# A minibinder against RimM, side chain by side chain

The chemical problem at this site is that a patch of leucines and other nonpolar side chains lies among charged groups, amides and exposed backbone. A binder has to cover the greasy part while giving the polar groups it buries something in exchange for water. The target is the ribosome maturation factor RimM from Balneolales, possibly a single domain of it, and the binder is a helical protein of 73 residues.

Target sequence: MIKKTPPGLSELGKVVKAQGTRGGLLIEVFNPASVNELPELVYIRYPDKQWVPYRLSDVREHKSRSRNLFFVILEGISSRTEAESLRDLTLMTDQPVSAIEDEESSVAGYNVLRSDGSHIGVVSDILETPAYDILVIQAGEKQVLIPWVDQYVTDCDHTEEQVMTKNTLDLESLA

Starting binder: SRERRRRLQATIVAVYYYLGRDEDDSIEFAGDHLKDAMDEEGFSREELFRILRGAKSVSPEQLEELERYVDSL

Backbone model:
């Protein structure tokens, strides 16, 4: 038995987690054709192998440099318990799939600078989380964790091998 | 342990990120993350909020709202 994508549907993304108390969901969008405008209708494959359609509403982008995340409401999903039951399930769409794929960028070994140009440390690792990636910065004997998001990372200069950051004092104090 | 300390650090960093987004649902995102961390990683509420009270980027008003939200879950 072939249990692949149903005819006429393509992978949109997945449910990351329930969000809030009234059925909201954080979703990740993998389909490049959908990143700029989500479809009105999505399909979720339940464990019993049914593809159930839901109309999206209340869509808000949750910006990340490494993930295309959105807060959404699915019509008919109105409680946190219902939303939690959808965790990790695949979202499908009847829209065309783009052939364009994102390239991974590596910043391992880059110098990390504060907004005033002073040195924090060197990127030693990248931790993946459901919501974003975290830069692990070796700063002497301490490790500083900086979410790879616009709030903290202002630029990645691949020529100079530098990551520029802002607002990092509280993050540094945790180390 | 070193691994527990790193997971704690990652948890708090996420809360700082969500609180700093300056959006209507910032408290809900931050609070949901804290609840997940307490439920899944076993971090205590007191431990987490002790650290958050020391942060420069978190206002007393945000802390009060966050505690109220987490307690409601």
């Amino acid at each position: 038995m072939i249990k692949k994508t149903p005819p006429g549907l393509s992978e949109l993304g997945k449910v990351v987690k329930a969000q809030g108390t009234r059925g909201g969901l954080l979703i990740e969008v993998f389909n490049p054709a959908s990143v700029n405008e989500l479809p009105e209708l999505v399909y979720i494959r339940y464990p019993d192998k049914q593809w159930v359609p839901y109309r999206l509403s209340d869509v808000r982008e949750h910006k990340s440099r490494s993930r295309n995340l959105f807060f959404v409401i699915l019509e008919g999903i109105s409680s946190r318990t219902e939303a939690e039951s959808l965790r990790d399930l695949t979202l499908m769409t009847d829209q065309p799939v783009s052939a364009i794929e994102d390239e991974e960028s590596s910043v391992a070994g880059y110098n990390v600078l504060r907004s005033d140009g002073s040195h924090i440390g060197v990127v030693s690792d990248i931790l993946e989380t459901p919501a974003y990636d975290i830069l692990v910065i070796q700063a002497g004997e301490k490790q500083v964790l900086i979410p790879w998001v616009d709030q903290y990372v202002t630029d990645c200069d691949h020529t100079e091998e530098q990551v520029m950051t802002k607002n990092t004092l509280d993050l540094e104090s945790l180390a | 342990s070193r691994e527990r300390r790193r997971r704690l650090q990652a948890t708090i960093v996420a809360v700082y990120y969500y609180l700093g987004r300056d959006e209507d649902d910032s408290i809900e995102f931050a609070g949901d993350h804290l609840k997940d961390a307490m439920d899944e990683e076993g971090f205590s509420r007191e431990e987490l909020f002790r650290i958050l009270r020391g942060a420069k980027s978190v206002s007393p008003e945000q802390l009060e709202e966050l505690e109220r939200y987490v307690d409601s879950l």

Nothing here has been assayed: the structures and all effects on binding are computed predictions.

At the start, the binder's helix 1 lies across the target's Leu145, Pro147, Leu171 and Leu174. Helix 2 meets the target near Gln19 and Arg80, and a binder loop runs past the target's Asp170. Each trial makes one substitution in the template, meaning the best design so far, and is judged against it.

## Helix 1 and the loop beside Asp170

Predicted affinity for the target decreases following Tyr17→Gln in helix 1. The tyrosine packs against the target's Tyr132, Val149, Gln151 and Tyr152, and hydrogen bonds to the Lys63 backbone and, through its own backbone, to Gln151. Glutamine keeps much of the packing and reaches Pro147, but loses the hydrogen bonds. A small, flexible amide is probably a poor replacement for a ring in these aromatic surroundings.

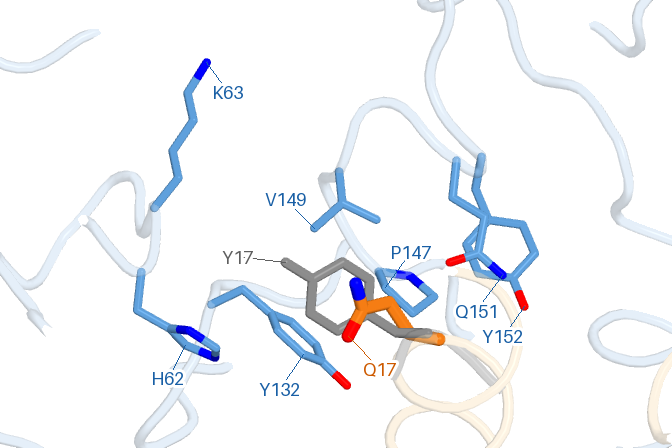
Tyr17→Gln with the target's Lys63, Tyr132, Gln151 and Tyr152, showing the old side chain in gray, the new one in orange and target residues in blue. Dashes in these pictures mark polar contacts in a single prediction; the text counts only contacts that most of the models share.

Ala55→Ile, in the loop, is predicted to make the binder far inferior to the template. Alanine only grazes the target's Asp170, whereas isoleucine packs against Leu174. The binder's Gln9 and Tyr16 lose their own contact with that leucine, and its Lys56 loses a backbone hydrogen bond to Asp170. Despite new contacts from binder Tyr16 and Tyr18, the branched side chain seems to disturb a better arrangement.

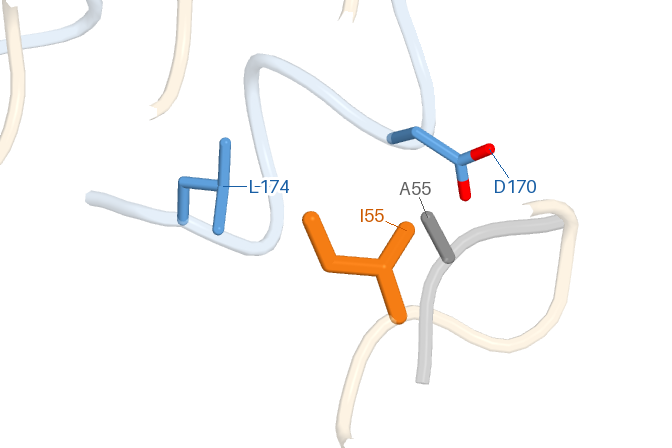
Ala55→Ile beside the target's Asp170 and Leu174.

The Tyr16→Trp change in helix 1 seems to hurt predicted binding. Both rings pack on the target's Asp170, Leu171 and Leu174, and the backbone hydrogen bond to Gln151 survives. Next door, however, binder Tyr17 comes away from target Tyr152. The larger indole finds no new partner and may push its neighbour out of place.

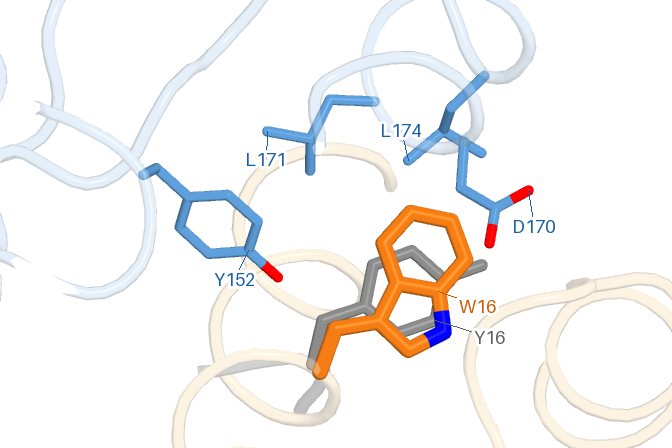
Tyr16→Trp with the target's Tyr152, Asp170, Leu171 and Leu174.

Weaker binding is computed for Gln9→Arg, earlier in the same helix. Glutamine hydrogen bonds to the backbone of target Gln143 while lying against Leu145 and Leu174. Arginine keeps only Leu174, and a new contact between binder Tyr18 and target Tyr132 does not compensate. The neutral amide appears to suit this partly nonpolar spot better than a long cation.

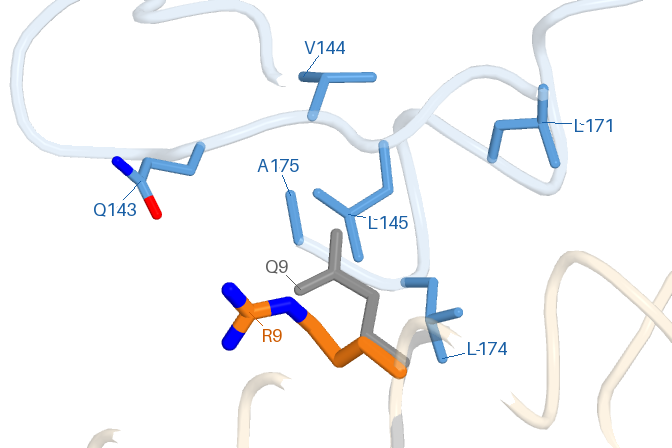
Gln9→Arg near the target's Gln143, Leu145 and Leu174.

Back in the loop, introducing Ala55→Gln is expected to lower binding sharply. Glutamine merely brushes the target's Asp170 and Ser173, while binder Tyr18 and Ser57 gain packing on target Tyr132 and Asp170, respectively. These contacts do not explain so large a drop.

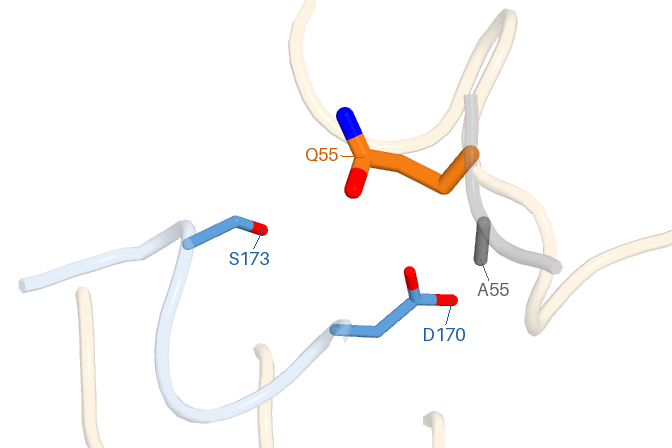
Ala55→Gln beside the target's Asp170 and Ser173.

With Ala55→Ser, binding is expected to decrease relative to the template. Serine turns alanine's glancing contact with target Asp170 into a hydrogen bond, but binder Val13 loses its packing on target Leu145. An exposed hydrogen bond often gains little, since both partners must give up water to form it, and that may be the case here.

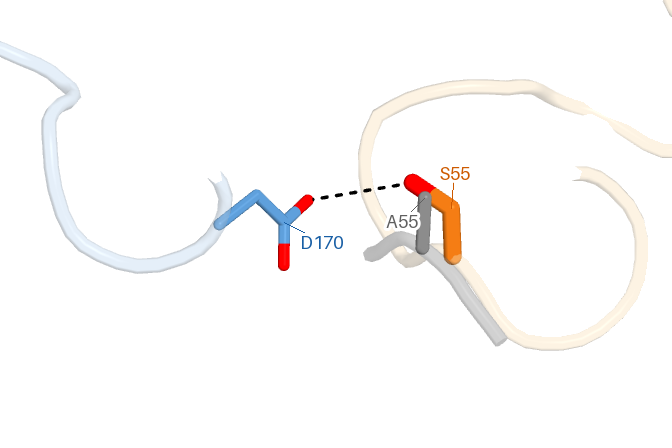
Ala55→Ser next to the target's Asp170.

Modelled affinity also falls following Ala55→Arg. The arginine hydrogen bonds to target Ser173 and forms no salt bridge with Asp170, while binder Tyr17 loses contact with target Tyr152. As with serine, a polar contact gained in the loop comes with packing lost in helix 1.

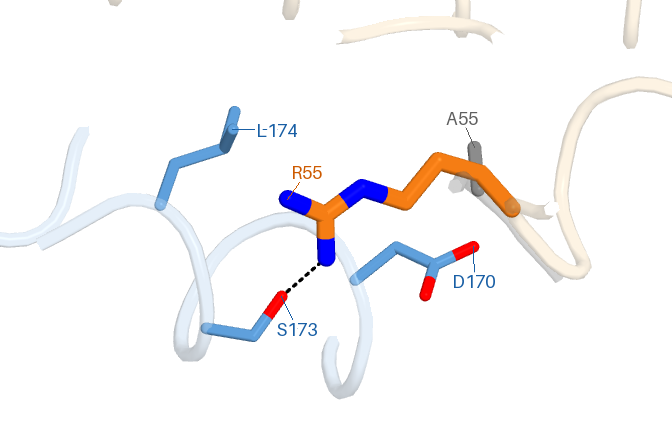
Ala55→Arg with the target's Asp170, Ser173 and Leu174.

Gln9→Lys in helix 1 leaves the binder inferior to the template in predicted binding. Like arginine, lysine holds on to target Leu174 but gives up Leu145 and the hydrogen bond to the Gln143 backbone. The matching losses suggest that glutamine's reach and neutral amide are what this position needs.

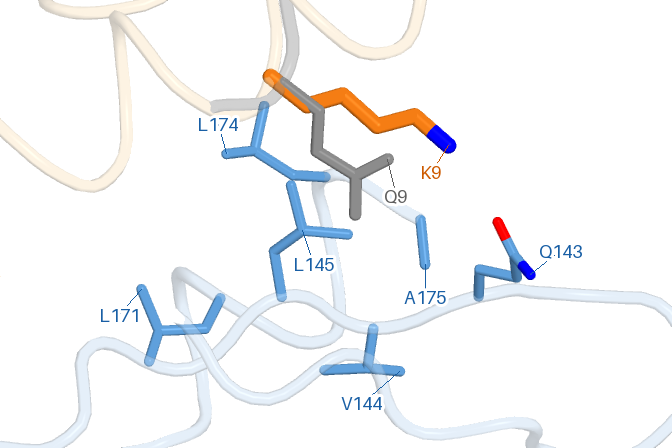
Gln9→Lys near the target's Gln143, Leu145 and Leu174.

The Ser57→His change in the loop seems to hurt badly in the model. Serine hydrogen bonds to target Asp170 through both backbone and side chain. Histidine does likewise and adds packing on it. Farther off, binder Tyr18 gains target Tyr132 and binder Phe29 loses target Phe71. The bulkier ring may shift how the binder sits, though the local contacts give no clear reason for the size of the loss.

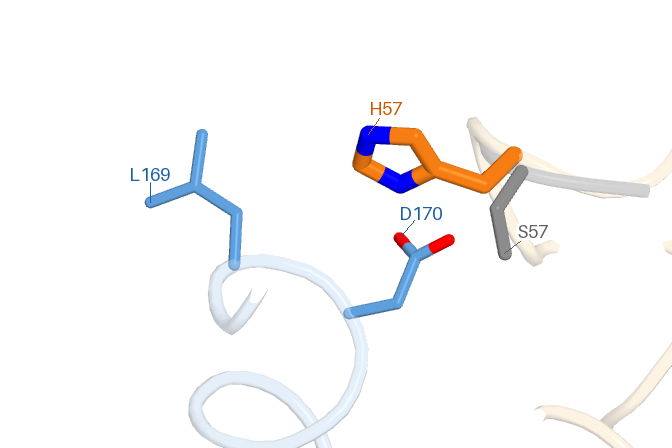
Ser57→His beside the target's Leu169 and Asp170.

For Tyr16→Met in helix 1, the computed result is weaker binding. Methionine still covers the target's Asp170, Leu171 and Leu174, and binder Tyr18 picks up target Tyr132, but the backbone hydrogen bond from position 16 to target Gln151 disappears. Taken with tryptophan, this suggests that the particular shape of tyrosine matters more than simply being hydrophobic.

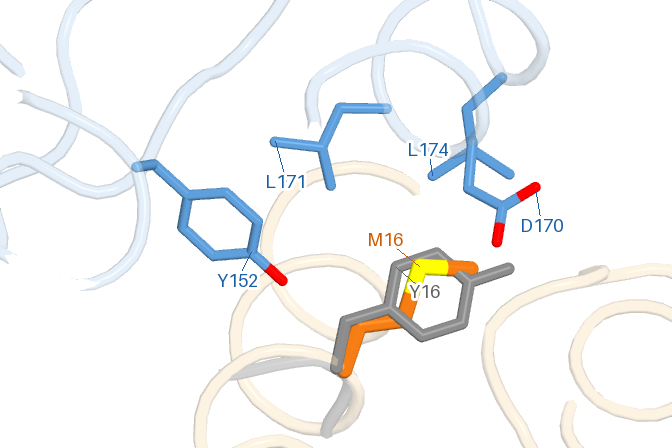
Tyr16→Met with the target's Tyr152, Asp170, Leu171 and Leu174.

Introducing Lys56→Pro in the loop is predicted to lower binding. Lysine's contact with target Asp170 is a backbone hydrogen bond, and proline is left scarcely touching that residue. Proline has no amide hydrogen to donate and restricts the backbone, either of which could account for the lost bond.

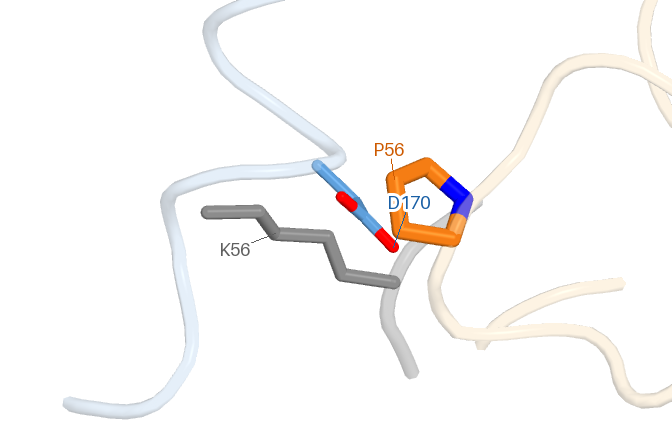
Lys56→Pro next to the target's Asp170.

With Lys56→Gln, binding is expected to increase relative to the template. Glutamine preserves the backbone hydrogen bond to target Asp170, so a positive charge is apparently unnecessary here. The contacts do not explain the gain: none is added, and binder Val13 and Tyr18 lose packing on target Leu145 and His62, respectively. This variant becomes the template, and Gln56 is carried forward.

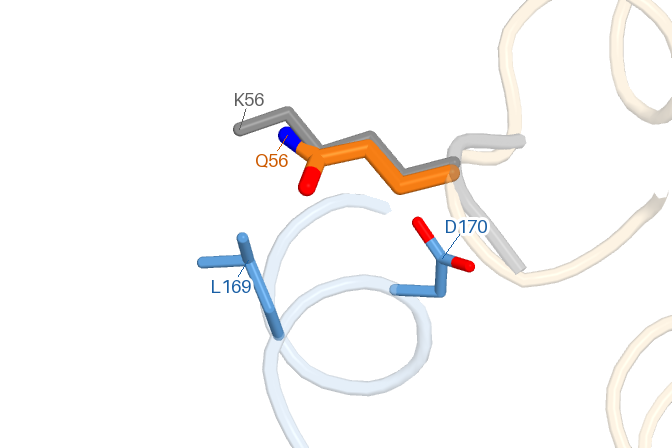
Lys56→Gln beside the target's Leu169 and Asp170.

Predicted affinity drops steeply following Ala55→Glu. Where alanine lightly touches target Asp170, the glutamate variant cannot be placed on the target with confidence, so its contacts are unknown. Repulsion between the carboxylates is plausible. Yet nonpolar, polar and positive replacements also lose, which suggests that this loop position favors alanine for reasons beyond charge.

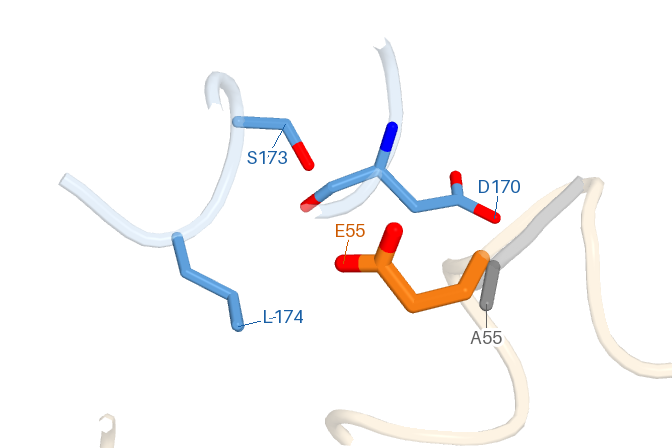
Ala55→Glu, with the variant laid onto the earlier design's pose, near the target's Asp170, Ser173 and Leu174.

## Along helices 1 and 2

Gly20→Asn, late in the binder's helix 1, presumably makes it far inferior to the template in modelled binding. Both residues make only marginal contact with target Gln151, so the contacts offer no explanation. Glycine may permit a close approach or a backbone shape that asparagine disturbs.

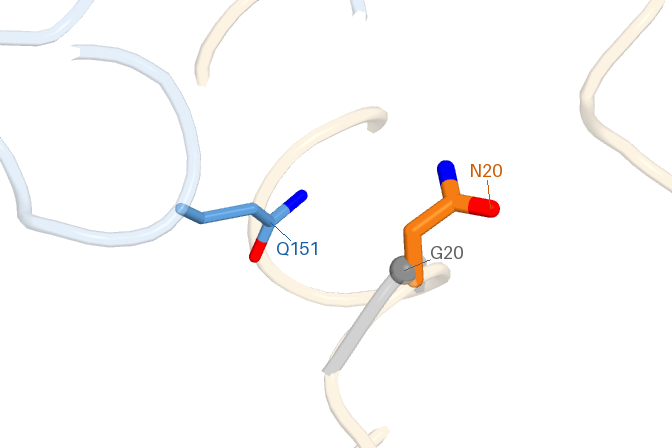
Binder Gly20→Asn near the target's Gln151, with the old binder laid onto the new pose.

The Ile12→Gln change in helix 1 seems to hurt predicted binding severely. Both side chains pack on target Leu174, but glutamine brings a polar amide to a nonpolar partner and probably loses much of the benefit of burial. Binder Val13 regains target Leu145, and binder Tyr18 and Arg21 engage target His62, without rescuing the variant.

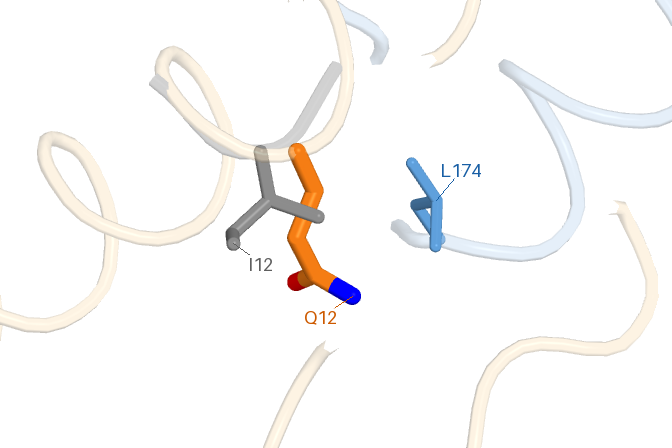
Ile12→Gln against the target's Leu174, with the old binder laid onto the new pose.

Tighter binding is computed for Phe29→Met in helix 2. Although the phenylalanine packs on the target in the starting design, it has no consistent contact in the current template. Methionine settles against the target's Gln19 and Phe71, and binder Arg6 gains a hydrogen bond to target Gln143. A flexible nonpolar chain may follow this surface more easily than a rigid ring. Met29 joins Gln56 in the new template.

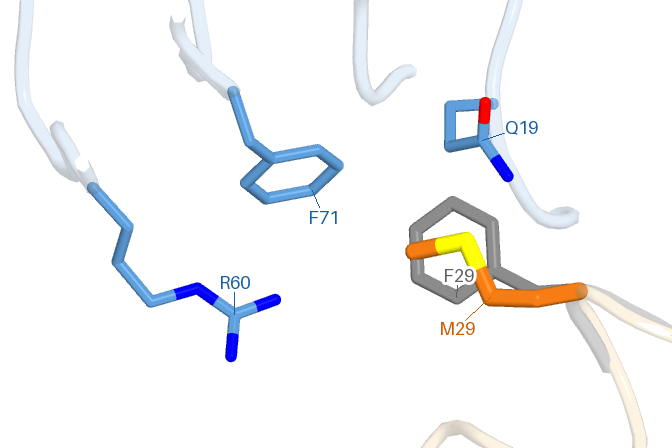
Phe29→Met with the target's Gln19, Arg60 and Phe71, with the old binder laid onto the new pose.

Introducing Val13→Ile in helix 1 is predicted to leave binding about level. Valine packs on the target's Pro147 and Leu171, while isoleucine keeps Pro147 and trades Leu171 for Leu145. It looks like an even exchange between similar β-branched side chains, and the template retains valine.

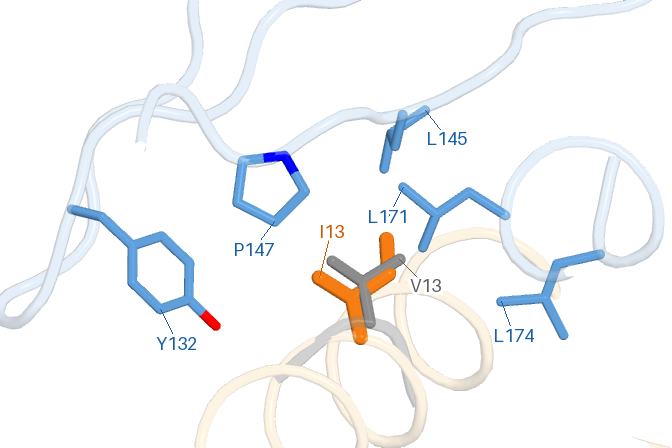
Val13→Ile among the target's Leu145, Pro147 and Leu171.

With Val13→Leu, binding is expected to decrease relative to the template. Leucine keeps valine's partners and adds target Ile134 and Leu145, and the backbone of binder Ala14 gains a hydrogen bond to target Tyr132. However, binder Gln9 loses Leu145 and its bond to the Gln143 backbone, just as the cations at that position did. Leucine's branch, farther from the backbone, may win its extra packing at Gln9's expense.

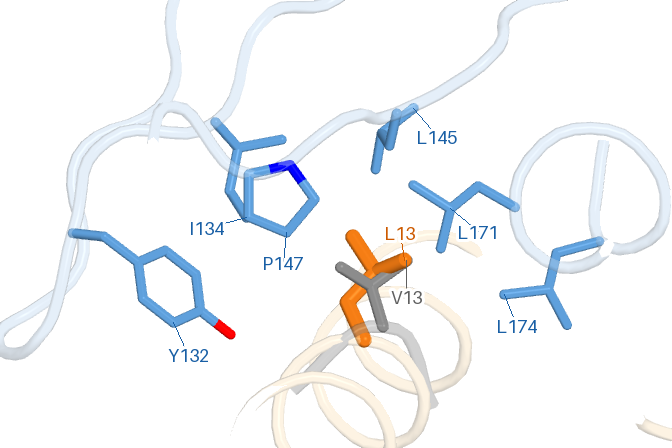
Val13→Leu among the target's Tyr132, Ile134, Leu145, Pro147 and Leu171.

## The whole interface

The best design overall carries Lys56→Gln and Phe29→Met. It is predicted to bind far better than the starting binder, and its modelled interface is confident.

Final binder: SRERRRRLQATIVAVYYYLGRDEDDSIEMAGDHLKDAMDEEGFSREELFRILRGAQSVSPEQLEELERYVDSL

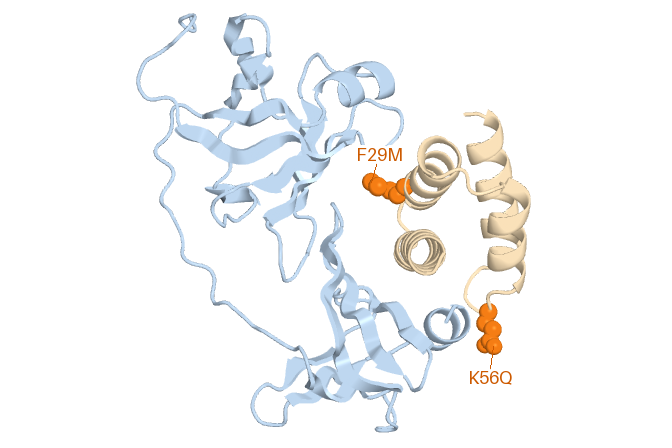
The final complex, with the target in pale blue, the binder in pale orange and the side chains that differ from the start as orange spheres.

The predictions favor a closely fitted helix 1 on the target's nonpolar patch. That means a neutral amide at binder position 9 to reach the Gln143 backbone, a hydrophobic isoleucine at 12 against Leu174, and valine or isoleucine at 13 over Pro147. Tyrosines are preferred at 16, over Leu171 and Leu174, and at 17, between Tyr132 and Tyr152, with glycine retained at 20.

Around the target's Asp170, they favor alanine at binder position 55, glutamine at 56 with its backbone free to hydrogen bond, and a small serine at 57. In helix 2, methionine at 29 suits the target's Gln19 and Phe71. The final model also pairs binder Glu23 and Asp32 with target Arg60 and Arg80, respectively, though no trial tests those salt bridges.

The choices to avoid, on these predictions, are cations at binder position 9, a polar residue at 12, leucine at 13, proline at 56 and added bulk at 20, 55 or 57, especially glutamate, isoleucine or glutamine at 55. Several variants gain a contact and still fare worse, so judge each new contact together with what the rest of the interface gives up.